Substitutions in a minibinder against the Clp protease proteolytic subunit

The surface this binder covers on the ATP-dependent Clp protease proteolytic subunit is mostly helical, with nonpolar side chains lying among small polar and charged ones. The binder has 66 residues and meets the target through three helices and a loop.

Target sequence: MAFDRSSVVSNLVPIVVEQTNRGERSYDIYSRLLKERIIFITGQVYDDMASLICAQILFLESENPHKDIALYINSPGGVVTAGLSIYDTLRYVKCDIATLCMGQACSMGSLLLTAGTKGKRYSLPNARVMIHQPSGGAQGQATDIEIQAREILKMRQRLNEMYVHHTGKSLADIERAMERDNFMSAEEAKTFGLIDHVVTDRPTALALEANKDKL

Starting binder: DRERTRRFQALVARFGLPAMIRALAQLTSMTRDPELRRRIIRFYRRYAAGVSGGSEALERALRRIS

Predicted structure:
């Protein structure tokens, strides 16, 4: 039986209690994160997750198009077209996008990490980043295989150009770096141009506290 | 406004109206703060009106989660 991530998430709503000058106020964690303009990208990237993330991005822009939206990323990647829908949405909104790698940002997760506004792309010190070319397979008649191969090569070229744009590396350098799984420490990712800063200060944890500090 | 409506239409073209309505309903149901919830609903009513069949689909989904 396939695990339904969207169903599990929607069935579990923890409550956060905040101390204010007028007493206690109860929030579920999703209301608290949304008020702080924080979107979590956790786990594999797939269509239902991507549609929800895009919905959150559009809502936050409508609330204030001049305040940053923060993406906290802990993802191994996932479906390329789902990740690209998030990427396109990030590129079109007026808000600056702050990104933070927590744990890992691999594959499509690394694209979303590096797609943040230049100067606002962060990683925690012990996180890892991984880049690689897209994978796929094909079977059928020779023509069917050729069609699928052409499509994945087009996708690879588009992705490489996005990494060129966000890192400033040459296309040849990106092609070489993407050939196989290329795991980077936070500092290596910074040197490569995927992020701007490795955060040395302790960030405010998201799960049970108000997150006034956005790093 | 026109840019935001166009953006929502593009998401509907990519994911389909049913998937976008499910995403909006999920965001609404995950969000328990009444004031924030009302703002989310107001936002999506505005943009669902810009998509054929969007308002009816959104209202049906909101009735199921209320």
């Amino acid at each position: 039986m396939a695990f339904d991530r969207s169903s599990v998430v929607s069935n579990l709503v923890p409550i956060v209690v905040e101390q204010t000058n007028r007493g206690e106020r109860s929030y579920d964690i999703y209301s608290r994160l949304l008020k702080e303009r924080i979107i979590f990208i956790t786990g594999q990237v797939y269509d239902d997750m991507a549609s929800l993330i895009c919905a959150q991005i559009l809502f936050l822009e409508s609330e204030n198009p001049h305040k940053d939206i923060a993406l906290y990323i802990n993802s191994p990647g996932g479906v390329v077209t789902a990740g690209l829908s998030i990427y396109d949405t990030l590129r079109y909104v007026k808000c600056d996008i702050a990104t933070l790698c927590m744990g890992q940002a691999c594959s499509m997760g690394s694209l979303l990490l590096t797609a943040g506004t230049k100067g606002k792309r962060y990683s925690l010190p012990n996180a890892r980043v991984m880049i690689h070319q897209p994978s796929g397979g094909a079977q059928g008649q020779a023509t069917d295989i050729e069609i699928q191969a052409r499509e994945i090569l087009k996708m690879r070229q588009r992705l490489n150009e996005m990494y060129v744009h966000h890192t400033g590396k040459s296309l040849a350098d990106i092609e070489r770096a993407m050939e196989r799984d290329n795991f980077m420490s936070a500092e290596e990712a910074k040197t490569f141009g995927l992020i701007d800063h490795v955060v040395t200060d302790r960030p405010t944890a998201l799960a049970l506290e108000a997150n006034k500090d956005k790093l | 406004d026109r840019e935001r409506t166009r953006r929502f239409q593009a998401l509907v073209a990519r994911f389909g109206l049913p998937a976008m309505i499910r995403a909006l309903a999920q965001l609404t149901s995950m969000t328990r703060d009444p004031e924030l919830r009302r703002r989310i609903i107001r936002f999506y009513r505005r943009y669902a009106a810009g998509v054929s069949g969007g308002s009816e689909a959104l209202e049906r989904a909101l009735r199921r989660i209320s």

All structures and effects on binding here are computed, so they are plausible estimates rather than measurements. Each mutant is made from, and compared with, the best design so far, initially the starting binder.

Mutant 1. What follows from L11P in the binder's first helix and T31V in its loop? Prediction: The mutant ranks lower. Binder Leu11 touches target Cys54 and Leu58, whereas proline reaches only Leu58. Valine preserves the contact with target Ser31. Proline may distort the helix, though its effect is not isolated here.

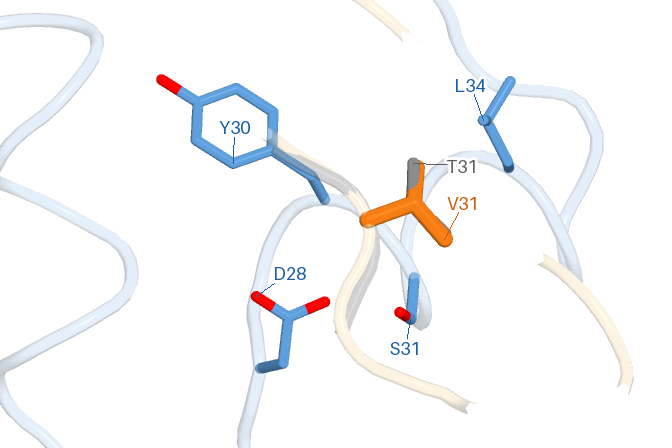
T31V near target Asp28, Tyr30, Ser31 and Leu34, with the old side chain gray, the new one orange and target residues blue. Each close-up shows one of several predicted models, with close polar atoms joined by dashes; only those that persist from model to model count as bonds in the text.

Mutant 2. How does L11I fare alone? Prediction: It is computed to be unfavorable. Isoleucine keeps target Leu58 but trades Cys54 for Thr89. Since both side chains are nonpolar and equal in size, shape probably matters, and branching next to the backbone also suits a helix less well.

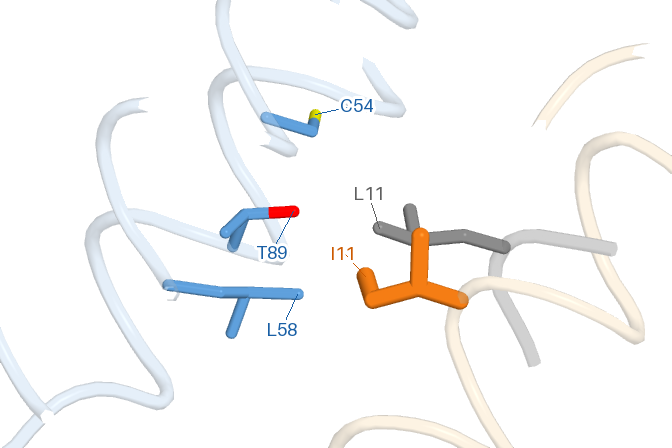
L11I near target Cys54, Leu58 and Thr89.

Mutant 3. What if L11I comes with R39A in the third helix? Prediction: This is a much poorer predicted binder. Isoleucine again misses target Cys54, while alanine still touches target Phe59 but loses arginine's salt bridge to Glu63. The drop exceeds that for L11I alone, suggesting that binder Arg39 contributes.

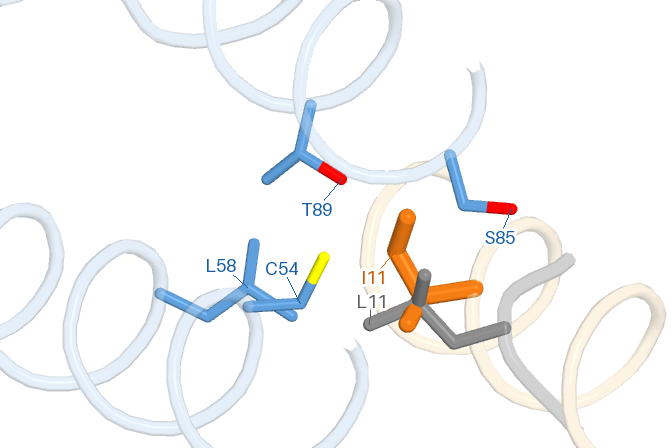
L11I with target Cys54, Leu58, Ser85 and Thr89.

Mutant 4. Where do F8I in the first helix and L36I in the third leave the design? Prediction: It is inferior by the score. Position 8 loses a glancing contact with target Leu58. Binder Leu36 rests against target Ser31, Leu34 and Phe59, of which isoleucine retains only Ser31. That looser fit may be the cost, although either substitution could contribute.

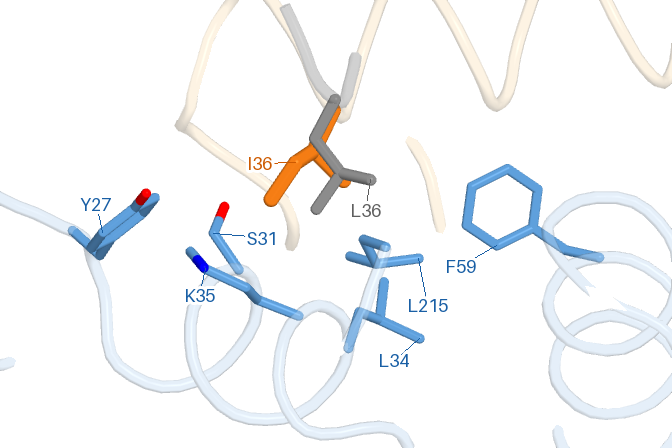
L36I near target Ser31, Leu34, Lys35 and Phe59.

Mutant 5. What is the effect of R7Q and F15T, both in the first helix? Prediction: The pair ranks lower. Glutamine stays against target Tyr92 but loses the hydrogen bond to its backbone and the contact with Leu58. Binder Phe15 spans target Asp47, Ala50, Ser51 and Ser85, while threonine only grazes the serines. Both replacements seem too short to cover the same surface.

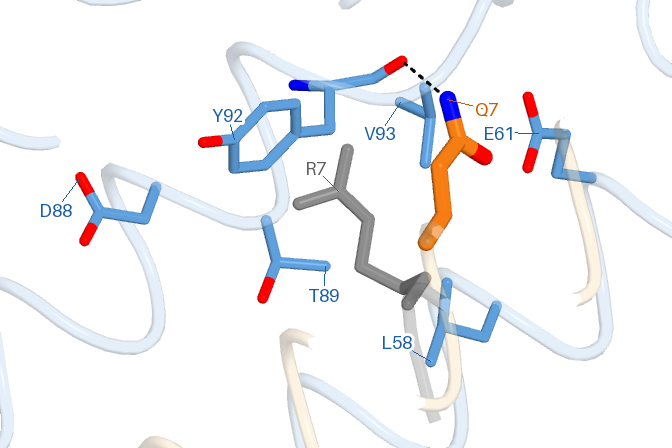
R7Q near target Leu58, Glu61 and Tyr92.

Mutant 6. How does the aromatic substitution L11F compare? Prediction: It gives a poorer predicted binder. Phenylalanine keeps target Cys54 and Leu58 and adds Ser51, so the contacts do not explain the decline.

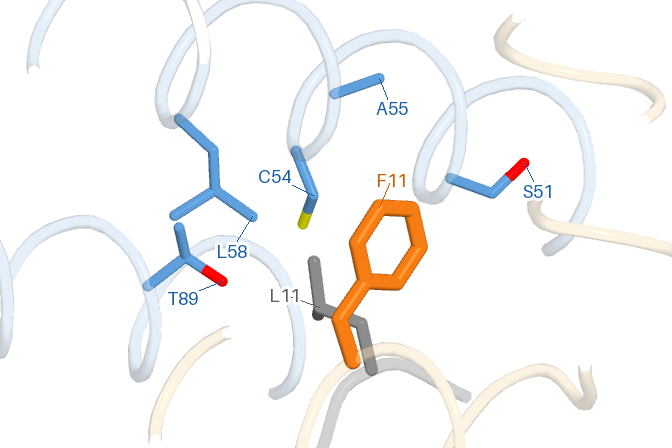
L11F with target Ser51, Cys54 and Leu58.

Mutant 7. What happens with R14Y in the first helix and M30I in the second? Prediction: The combination is computed to be unfavorable. Tyrosine loses arginine's salt bridge to target Asp47, though it hydrogen-bonds to Thr81 and the backbone of Ala82. Isoleucine keeps target Tyr30 and adds Val13. The cost cannot be assigned to either alone.

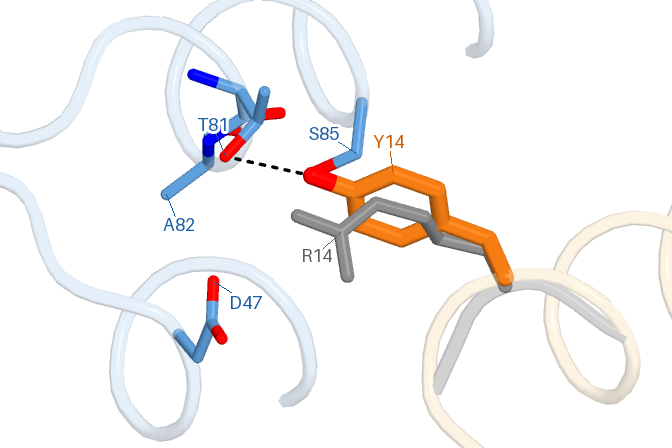
R14Y near target Asp47, Thr81, Ala82 and Ser85.

Mutant 8. What does R14H do by itself? Prediction: The rank is about the same, and the substitution is not kept. Histidine lies against target Ser85, giving up the bridge to Asp47 and the hydrogen bonds to Thr81. Those interactions appear dispensable or compensated in this design.

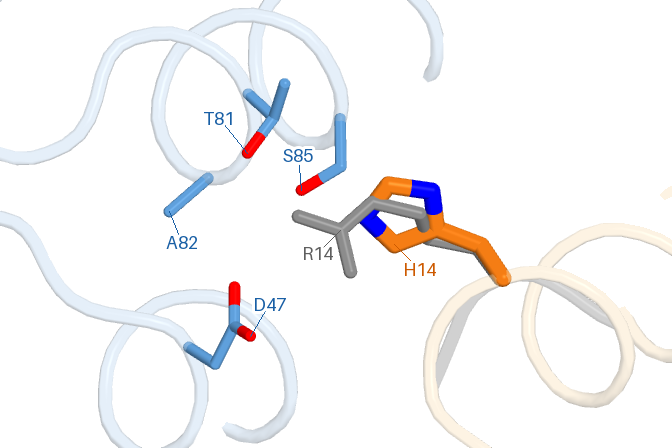
R14H near target Asp47, Thr81, Ala82 and Ser85.

Mutant 9. How does the third helix respond to L36Y? Prediction: The mutant is inferior by the score. Tyrosine hydrogen-bonds to the backbone of target Leu34 and touches Lys35, but leaves Ser31. Binder Arg39 also loses contact with target Phe59, so the larger ring may disturb its neighbors.

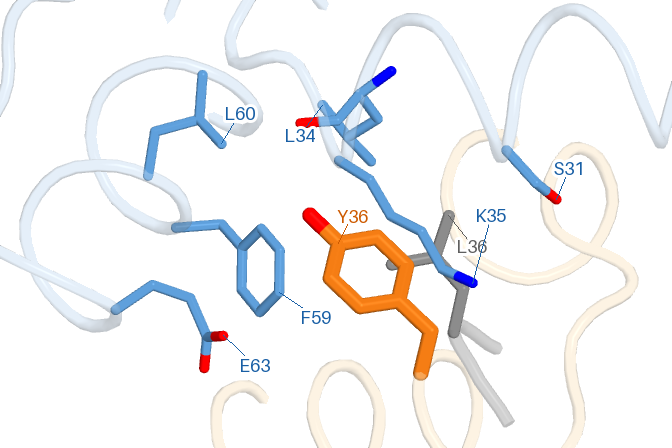
L36Y with target Ser31, Leu34, Lys35 and Phe59.

Mutant 10. What comes of M30S in the second helix? Prediction: The rank is essentially unchanged, and methionine stays. Serine still touches target Tyr30, suggesting that this contact does not need a long nonpolar side chain.

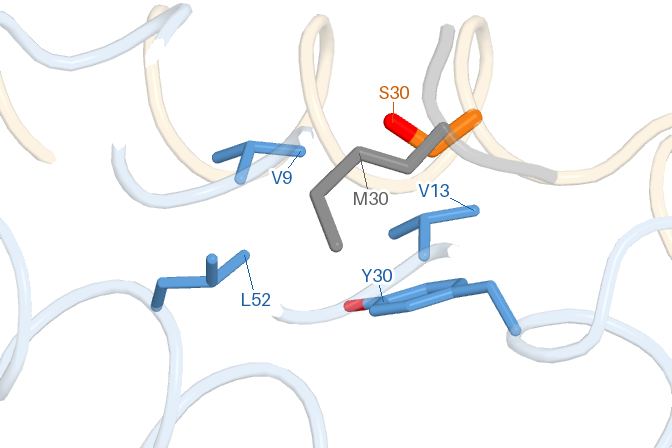
M30S near target Val9, Val13, Tyr30 and Leu52.

Mutant 11. How do L27R in the second helix and D33F in the loop fare? Prediction: The mutant ranks far lower, and it cannot be placed reliably on the target. Beforehand, binder Leu27 touches target Gln56, and binder Asp33 forms a salt bridge with target Lys35. Adding charge at a close contact or removing that pairing could be disruptive, but the new contacts are unknown.

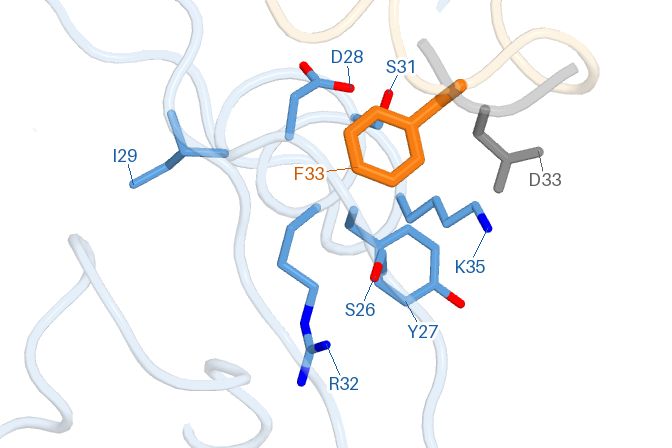
D33F, laid onto the earlier design's pose, near target Tyr27, Asp28, Ser31 and Lys35.

Mutant 12. What results from combining F15I and R39K? Prediction: The result is a poorer predicted binder. Isoleucine touches only target Cys54 in place of phenylalanine's broad patch, and the binder shifts. Lysine preserves the contact with target Phe59 and the bridge to Glu63, which makes the missing ring the likelier cause, without proving it.

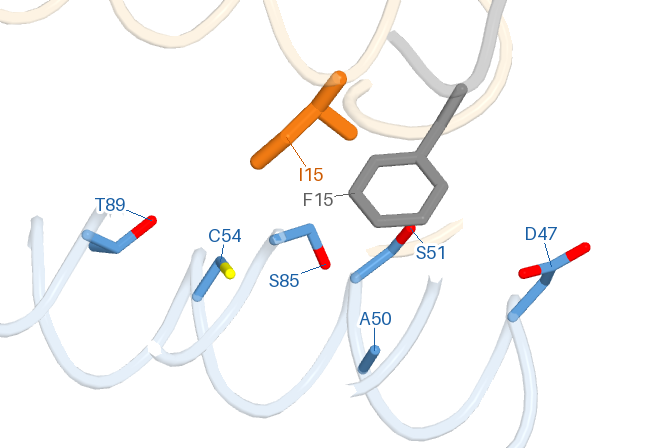
F15I with target Asp47, Ala50, Ser51, Cys54 and Ser85.

Mutant 13. What about A19R in the second helix with S52P in a loop? Prediction: The mutant ranks far higher and becomes the best design so far. Binder Ala19 only brushes target Ser51, whereas arginine rests against it and forms salt bridges with target Asp47 and Asp48. Binder position 52 makes no lasting contact before or after. Charge pairing is the likely explanation, though proline could help by stiffening the loop. Both substitutions carry forward.

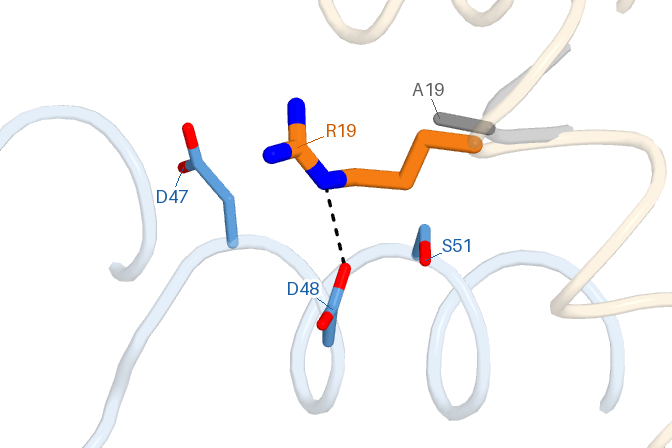
A19R near target Asp47, Asp48 and Ser51.

Mutant 14. On this background, what does R14F do? Prediction: It is computed to be strongly unfavorable. Phenylalanine touches target Thr81 and Ser85 but loses arginine's hydrogen bonds to them and its bridge to Asp47. Histidine also forgoes such bonds in the earlier design at no evident cost, so the trouble may be a wholly nonpolar ring in a polar site, or the changed background.

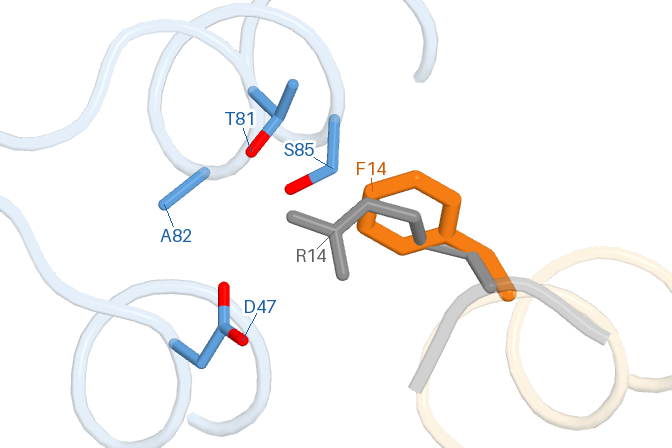
R14F near target Asp47, Thr81, Ala82 and Ser85.

Mutant 15. Where does L36S place? Prediction: It ranks lower. Leucine here contacts target Ser31, Leu34, Lys35 and Phe59, while serine scarcely reaches Lys35. Binder Asp33 also loses its bridge to that lysine. Together with the isoleucine and tyrosine results, this suggests a site matched to leucine's size and shape.

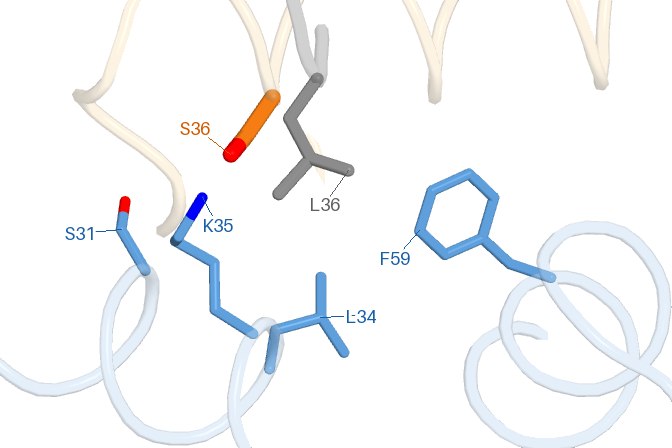
L36S with target Ser31, Leu34, Lys35 and Phe59.

Mutant 16. What follows from L24I in the second helix? Prediction: It is superior by the score and is carried forward. Leucine skims target Ala55 and isoleucine has no persistent target contact, so the contacts do not account for the gain.

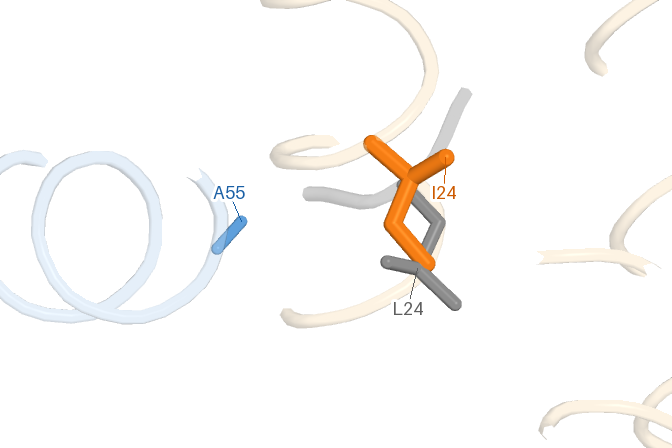
L24I near target Ala55.

Mutant 17. How do R4M in the first helix and R19K in the second compare? Prediction: The mutant is about level with the best design so far, and neither substitution is kept. Methionine lies against target Leu58 and Glu61, replacing a salt bridge to Glu61. Lysine keeps the bridge to target Asp48 but merely touches Asp47. A positive charge at binder position 19 may suffice, unless the two changes offset each other.

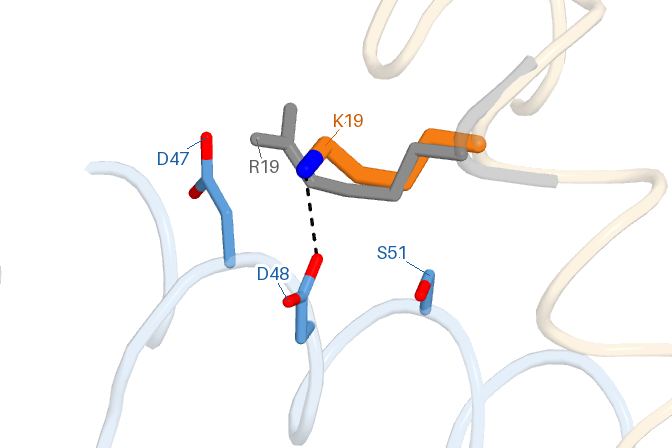
R19K near target Asp47, Asp48 and Ser51.

The best design overall is mutant 16, carrying A19R, L24I and S52P. It ranks far above the start, and its interface is predicted with confidence.

Final binder: DRERTRRFQALVARFGLPRMIRAIAQLTSMTRDPELRRRIIRFYRRYAAGVPGGSEALERALRRIS

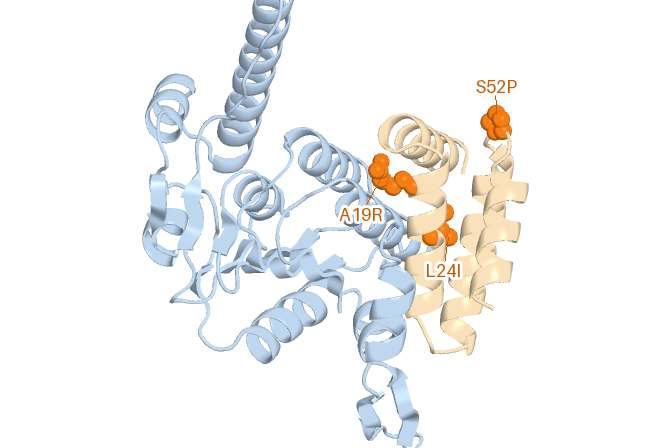
The final complex, with the target pale blue, the binder pale orange and the side chains changed by A19R, L24I and S52P as orange spheres.

Against this target, the predictions favor closely fitted nonpolar side chains: binder Leu11 against target Cys54 and Leu58, binder Leu36 against target Leu34 and Phe59, and probably binder Phe15 over target Ala50 and Ser51. Binder Ile40, Phe43 and Tyr44 extend this surface but are not varied.

They also favor positive side chains facing the target's acids: arginine or perhaps lysine at binder position 19 for target Asp47 and Asp48, and binder Arg39 for target Glu63. Binder position 14 suits arginine and, in the starting design, histidine, while position 30 tolerates serine. Binder Ile24 helps for reasons the contacts leave open, and Pro52 is never tested alone.

The predictions argue against reshaping the leucines at binder positions 11 and 36, removing the charge at 39, placing phenylalanine at 14, and combining L27R with D33F. Shrinking binder Phe15 also looks costly, though that evidence comes only from paired substitutions.